The starting design is a 64-residue minibinder that lays one strand alongside a strand of its target, a thiamine-binding protein domain-containing protein, and rests a helix against a target helix.

Target sequence: MLIAFSVAPSLAADDTGSVSDAVARAITVVRESGLPHRTDAMFTTVEGEWDECLAVVKRCCDVLAEASPRVSLVLKADIRPGFSGELDGKLERLEAAIERQRSGPAPA

Starting binder sequence: SNNVDQPVPLPKPGETVPITFDQLSAALKHYGKKYGRIIEIEVDGDEAKIYANGRLVARYRLVN

Predicted starting complex, target first:
Amino acid sequence: MLIAFSVAPSLAADDTGSVSDAVARAITVVRESGLPHRTDAMFTTVEGEWDECLAVVKRCCDVLAEASPRVSLVLKADIRPGFSGELDGKLERLEAAIERQRSGPAPA
Amino acid sequence: SNNVDQPVPLPKPGETVPITFDQLSAALKHYGKKYGRIIEIEVDGDEAKIYANGRLVARYRLVN
């Protein structure tokens, strides 16, 4: 399955230095998990089985909770039992479709 | 509707029900089977909301 998630303190911006350190520790949790992952400007996406992915998410929340009295989590799950390689496979399929459109020479 | 192996509290509209993080995993499976494979969760402190297809379907209070 794929889980895209973002964790942040729910308190507004007044502790930006402490919050930045906690966010960096949460990103380190993801990087050290051994799961396929991708981080963009808004979300971190991990791929794995249910318990593996949610354990990473929970640990990120726990790390932030050490630095903030409130933690917010936004999570989107794409639940596909028995599927793997979807993190890269979705992108590869999109890139192939874009290339077919650019290369749209007449088919045989 | 499909049943899951673990009992998951299923709140009614406007009801907030206590849930552990382990039970939240089972709730994801339940709502994934019921509404399709795309489920969203928002957690702010101990308040957890589950959305299916952009519609709020459950409210929980996270407990340890």

All structures and outcomes here are computed predictions, untested by experiment. Residues numbered 50 or above in this account belong to the target, and lower numbers belong to the binder unless stated otherwise.

In the binder's second strand, Ile39, Ile41 and Val43 form backbone hydrogen bonds with target Ala77, Leu75 and Leu73, and the loop residues Arg37 and Gly45 extend the pairing at either end. From the first helix, Phe21, Leu28 and Lys29 cover target Trp50, Leu54 and Lys58. Each mutant is built on and compared with the best design so far, called the reference.

For the V43H mutant, predicted binding deteriorates. Val43 pairs with the backbone of target Leu73 and packs against that residue, whereas the histidine mutant cannot be placed reliably on the target. A polar ring may be a poor partner for the leucine. Valine stays.

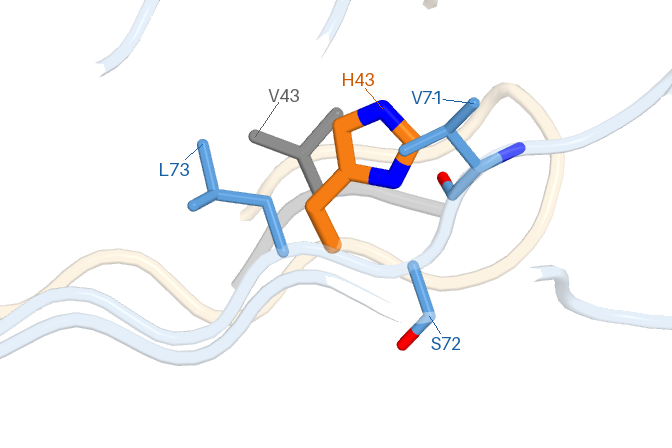
V43H beside target Val71, Ser72 and Leu73, with the old side chain gray, the new one orange and target residues blue. Only one of the repeated predictions is pictured each time, with dashes for its possible hydrogen bonds; the text goes by what most predictions agree on, which may be fewer bonds.

The S25F mutant far outperforms the reference in the prediction. Ser25, in the first helix, hardly reaches the target, but Phe25 lies against Leu54, Val57, Lys58 and Leu73. The ring probably fills a hydrophobic space between the target's helix and strand. Elsewhere, Phe21 shifts from Lys58 to Cys61, Leu28 gains Leu75, and Asp44 loses its polar links to target Ser10 and Arg70. This mutant becomes the reference.

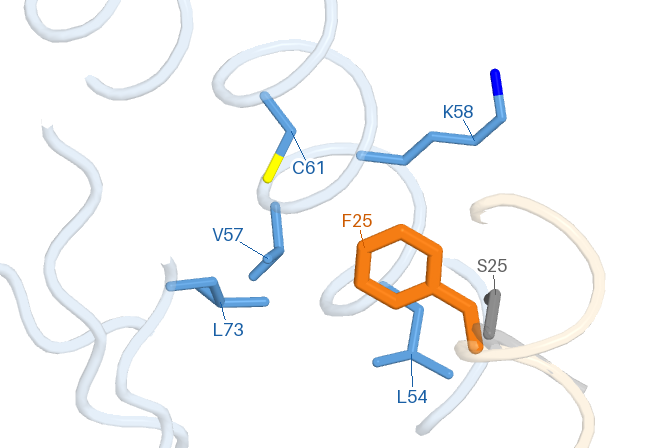
S25F, with the old binder laid onto the new pose, among target Leu54, Val57, Lys58, Cys61 and Leu73.

With F25T, the modelled association seems to deteriorate. Of the ring's partners, threonine keeps only target Leu54, and Leu28 also loses Leu75. A short, partly polar side chain appears unable to fill the space, so Phe25 is kept.

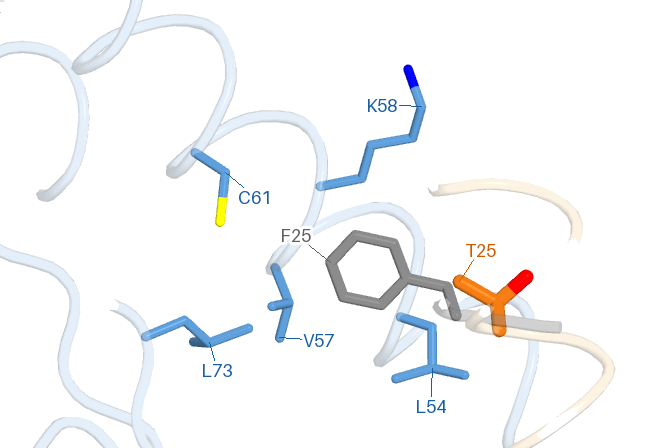
F25T among target Leu54, Val57, Lys58, Cys61 and Leu73.

The computed verdict on E42Q is steady binding. Glutamate and glutamine both merely graze target Leu73 from the second strand, which suggests that the charge does little here. The reference is unchanged.

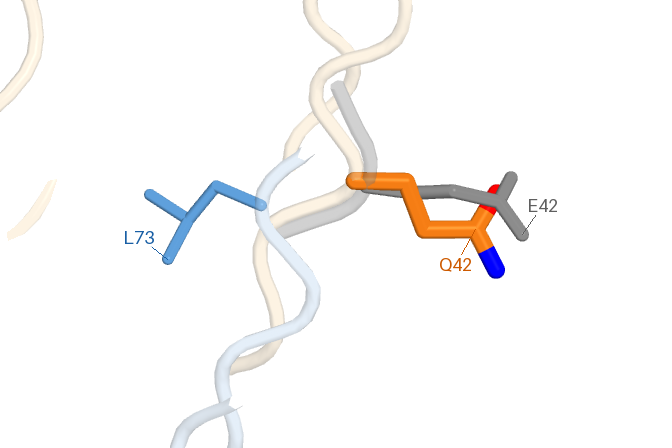
E42Q beside target Leu73.

For the L28K mutant, predicted binding deteriorates sharply. Leu28 sits on the first helix against target Trp50 and Leu75, and with lysine no dependable bound arrangement emerges. The likely cause is the cost of burying a charge among nonpolar groups. Leucine is retained.

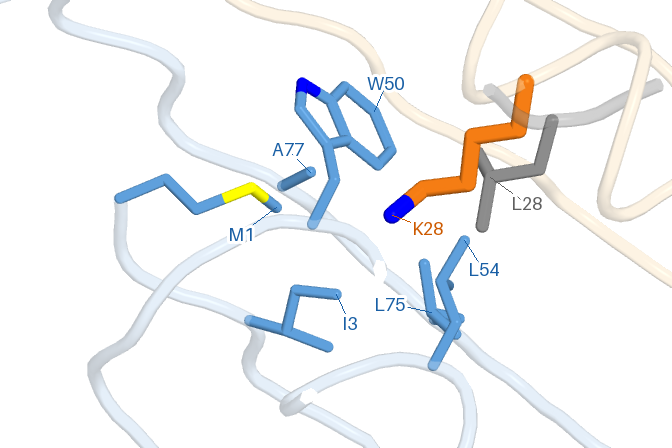
L28K near target Trp50, Leu54, Leu75 and Ala77.

The F25M mutant matches the reference in predicted binding. Methionine only brushes target Leu54, Val57 and Leu73, where phenylalanine packs firmly, so its own contacts do not explain the tie. Phe21 gains Leu73 and may compensate, and a long nonpolar chain may suit the site better than serine or threonine. Phe25 remains.

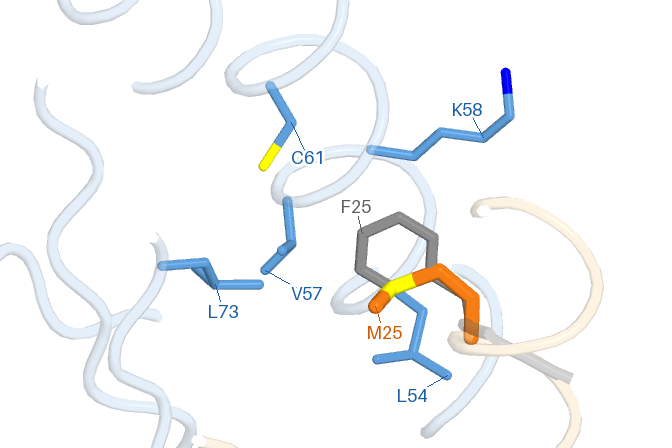
F25M among target Leu54, Val57, Lys58, Cys61 and Leu73.

With L28W/E40D, the modelled association seems to deteriorate greatly. Trp28 keeps leucine's partners and adds target Ile3, Leu54 and Ala77. On the strand, Asp40 stays against Lys76 and forms a salt bridge with it. These added contacts do not account for the loss. The indole may crowd the interface, but neither mutation is tested alone, and both are dropped.

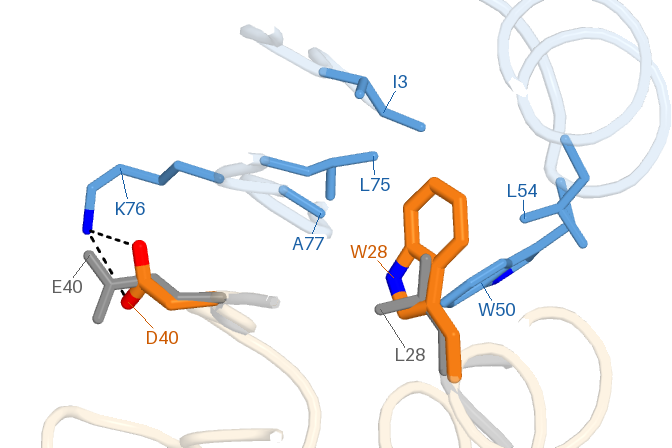
L28W/E40D with target Ile3, Trp50, Leu54, Leu75, Lys76 and Ala77.

The computed verdict on L28V/I39W is much weaker binding. Val28 keeps target Trp50 and trades Leu75 for Leu54. Trp39 preserves the backbone bond to Ala77 while spreading over Trp50, Leu75, Ala77 and Ile79. A bulky ring may fit poorly between the paired strands and the helices, although the two effects cannot be separated here. The reference stands.

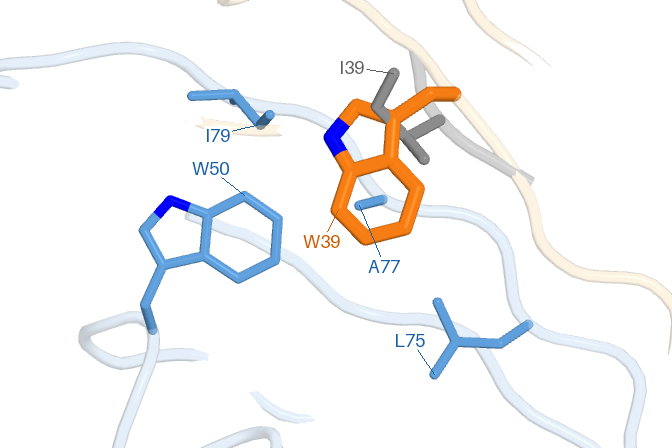
I39W with target Trp50, Leu75, Ala77 and Ile79.

For the I38T mutant, predicted binding persists essentially unchanged. Ile38, on the second strand, lies across target Lys76 and Asp78, while threonine keeps only Lys76. Nonpolar contact with this charged pair seems to be worth little. The mutation is not carried forward.

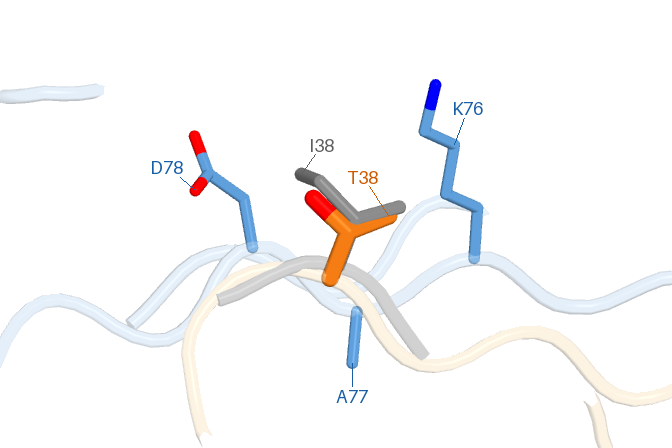
I38T beside target Lys76, Ala77 and Asp78.

The I41L mutant outperforms the reference in the prediction. In the current reference, Ile41 holds target Leu75 only by a backbone hydrogen bond. Leucine keeps that bond and also packs against the residue, perhaps because its branch lies one carbon farther from the backbone. Leu41 joins Phe25 in the reference.

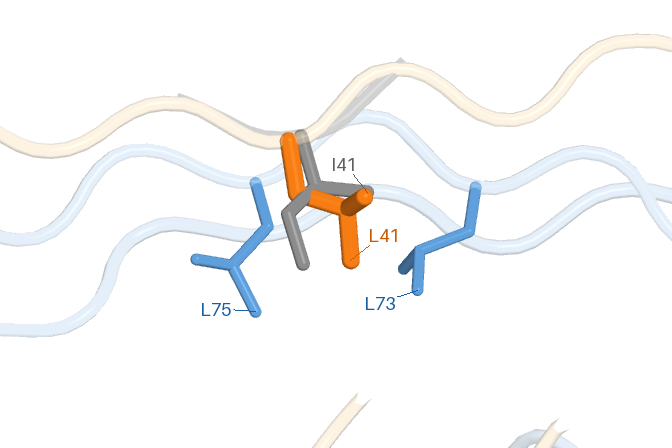
I41L beside target Leu73 and Leu75.

With D22M/R37W, the modelled association seems to weaken. On the helix, Met22 replaces a salt bridge to target Lys58 with simple packing. Trp37 keeps the backbone bond to Ile79 and removes a positive charge near Arg80, while Phe25 loses Leu73. The lost salt bridge and packing may outweigh any relief of repulsion. Neither mutation is kept.

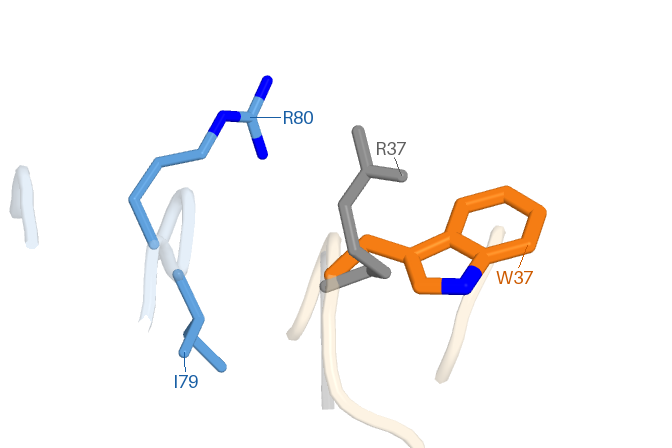
R37W beside target Ile79 and Arg80.

The computed verdict on G32W/I38K is greatly worsened binding. Gly32, in the first helix, scarcely meets the target, whereas tryptophan presses on target Met1, Trp50 and Ile79. Lys38 gives up isoleucine's packing on Lys76 and Asp78, and Arg37 loses its backbone bond to Ile79. The new bulk may pry open this end of the pairing, though the lysine could also contribute. Both are discarded.

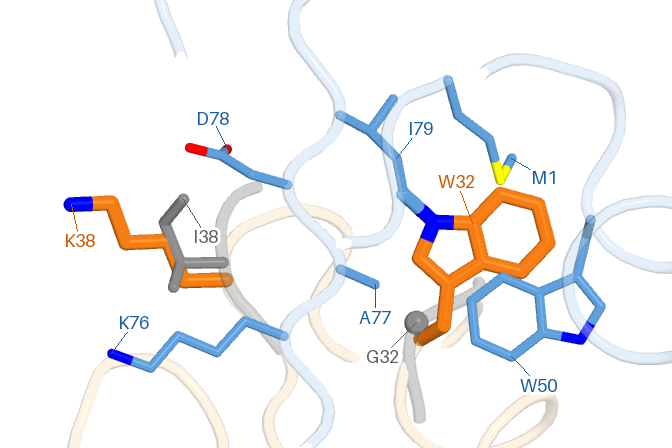
G32W/I38K with target Met1, Trp50, Lys76, Asp78 and Ile79.

For the R37L/I39Y mutant, predicted binding falls steeply. Leu37 lacks arginine's backbone bond to target Ile79, while Tyr39 stays bonded to Ala77 and leans on Ile79. Again a large ring near Ile79 accompanies a lost backbone bond, although either mutation could be responsible. The reference is retained.

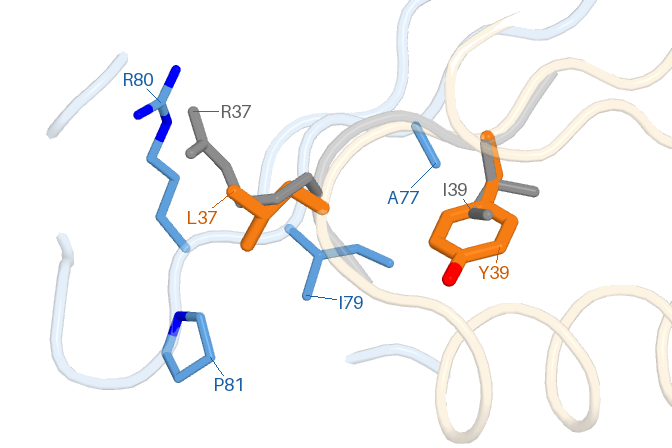
R37L/I39Y with target Ala77, Ile79, Arg80 and Pro81.

The F21V/I38Y mutant is predicted to match the reference. Val21 loses phenylalanine's contact with target Cys61, and Phe25 loses Val57 and Leu73. Tyr38 covers Lys76 and Asp78 as isoleucine does, while Arg37 gains a salt bridge to Asp78. Losses and gains may cancel, and the pair is not adopted.

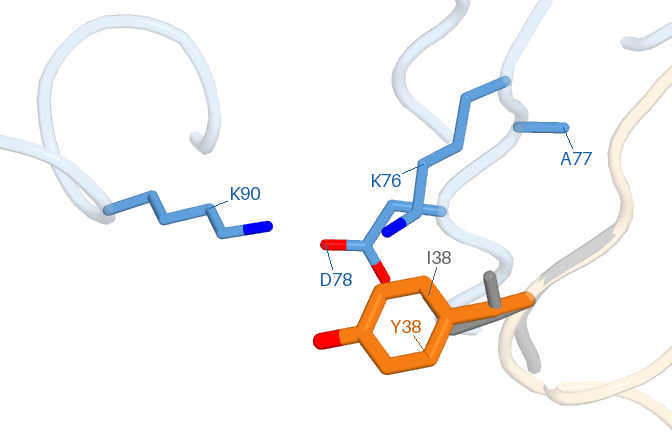
I38Y with target Lys76, Ala77, Asp78 and Lys90.

With N2K/I39L, the modelled association seems to hold. Neither residue at position 2, in the N-terminal loop, makes a lasting contact. Leu39 keeps the backbone bond to target Ala77 and picks up Trp50 as Leu28 lets go of it, apparently an even exchange. The reference stays.

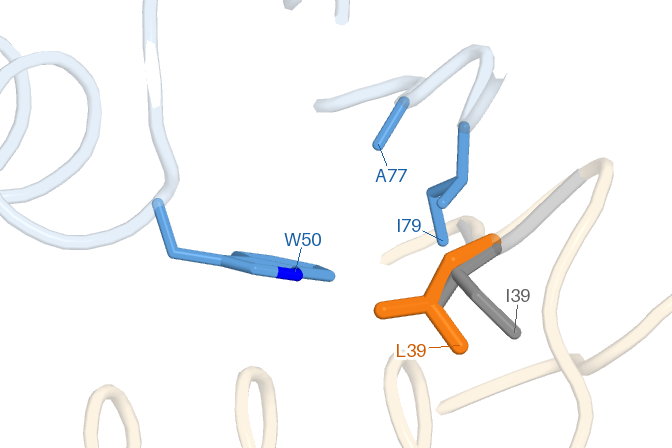
I39L with target Trp50, Ala77 and Ile79.

The computed verdict on F21W/E42F is improved binding. Trp21 keeps target Cys61 and extends to Leu73, and Phe42 rests on Val74, where glutamate offers no packing. Gly45 regains its backbone bond to Val71, though Asp22 loses its salt bridge and Phe25 loses Leu73. Broader hydrophobic cover of the target strand plausibly explains the gain, but the credit belongs to the pair. Both enter the reference.

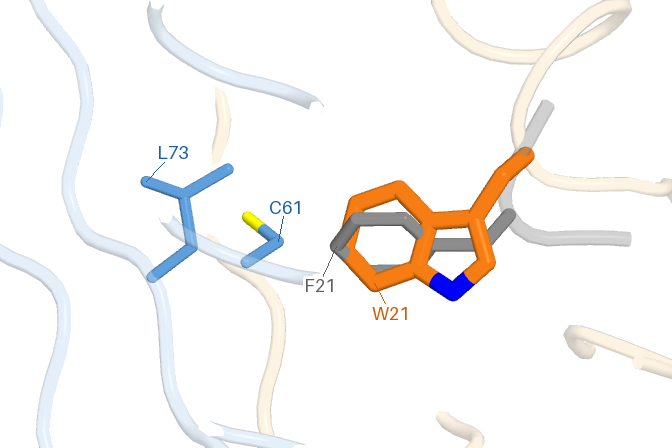
F21W beside target Cys61 and Leu73.

For the I38S mutant, predicted binding stays about the same. Serine gives up the packing on target Lys76 and Asp78 at no evident cost. As with threonine and tyrosine, the result suggests a tolerant position. Ile38 remains.

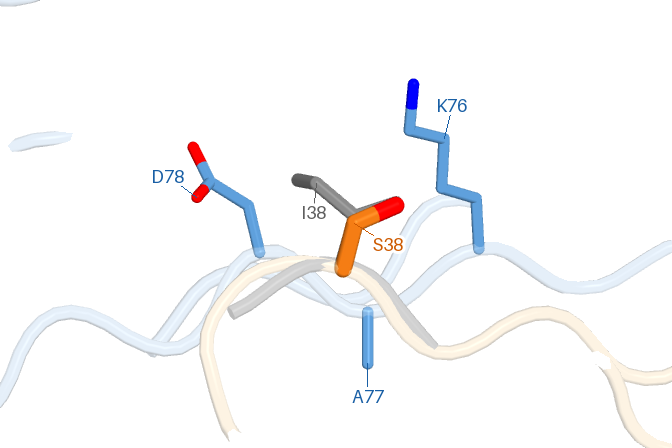
I38S beside target Lys76, Ala77 and Asp78.

The V4F/L28V mutant is predicted to outperform the reference. Val4 has no stable partner, but Phe4 settles onto target Asp51, Leu54, Ala55 and Lys58, bringing the N-terminal loop into the interface. Val28 keeps Trp50 and loses Leu75. Asn2 reaches Lys58 and Asp22 recovers its salt bridge, while the helix sheds some packing on Leu54 and Leu73. The loop contact is a plausible source of the gain, though it is not isolated. Valine is evidently acceptable at 28 here, which casts suspicion on Trp39 in L28V/I39W. Both mutations are carried forward.

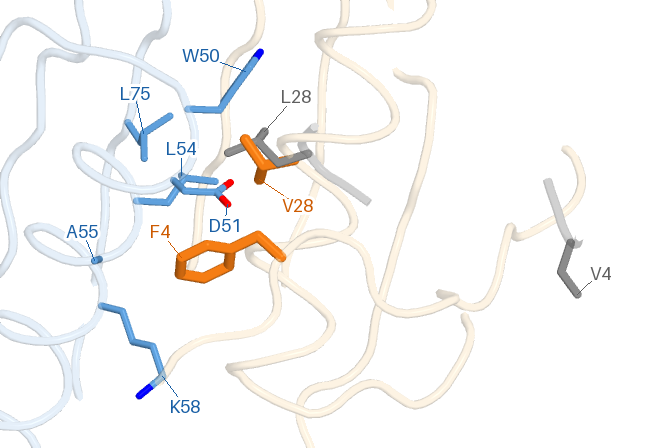
V4F/L28V with target Trp50, Asp51, Leu54, Ala55, Lys58 and Leu75.

With V43W/G45A, the modelled association seems to hold level. Trp43 retains valine's backbone bond and packing with target Leu73 and adds Cys61, Val71 and Ser72. Ala45, like glycine, only skims Arg70 and Val71. The extra contacts bring no clear benefit, but the tolerance of tryptophan suggests that histidine's difficulty is polarity more than size. Neither mutation is adopted.

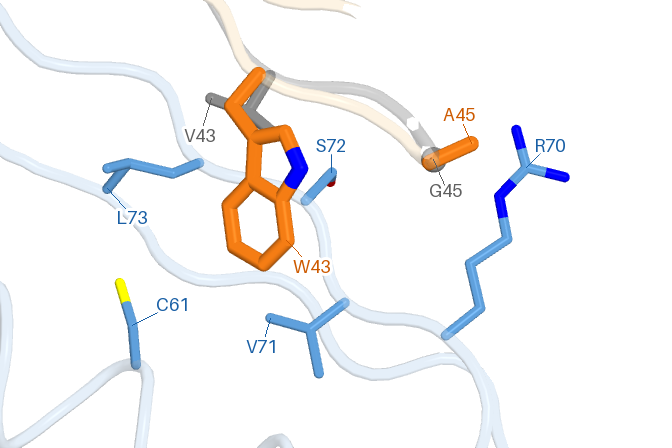
V43W/G45A with target Cys61, Arg70, Val71, Ser72 and Leu73.

The best design overall is V4F/F21W/S25F/L28V/I41L/E42F. Its interface is modelled with confidence, and its predicted binding is far better than that of the starting design.

Final binder sequence: SNNFDQPVPLPKPGETVPITWDQLFAAVKHYGKKYGRIIELFVDGDEAKIYANGRLVARYRLVN

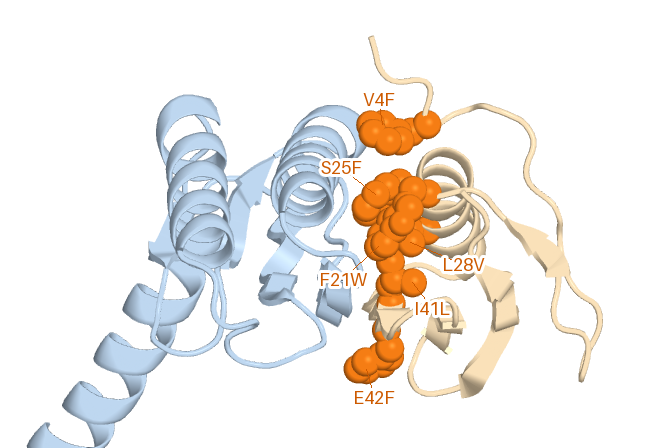
The whole final complex, with the target pale blue, the binder pale orange and side chains that differ from the start as orange spheres.

Against this target, the predictions favor a binder that pairs its backbone with the target strand through positions 37, 39, 41 and 43, and covers the adjoining surface with hydrophobic side chains. The clearest preference is for a large nonpolar residue at 25, either phenylalanine or methionine. Leucine is preferred to isoleucine at 41, and moderate aliphatic side chains suit 28 and 39, near target Trp50 and Ile79. Valine suffices at 43. Aromatic residues at 21, 42 and 4, facing target Cys61, Val74 and the helix around Leu54, are favored on the evidence of paired mutations. An acidic residue at 22 may help by pairing with target Lys58, while 38 accepts varied side chains.

The predictions disfavor small polar residues at 25, lysine at 28 and histidine at 43. Large rings at 28, 32 and 39 are also best avoided, although each appears only in double mutants. All of those rings add contacts in designs predicted to bind far worse, so this end of the interface seems to reward fit and intact strand pairing more than bulk.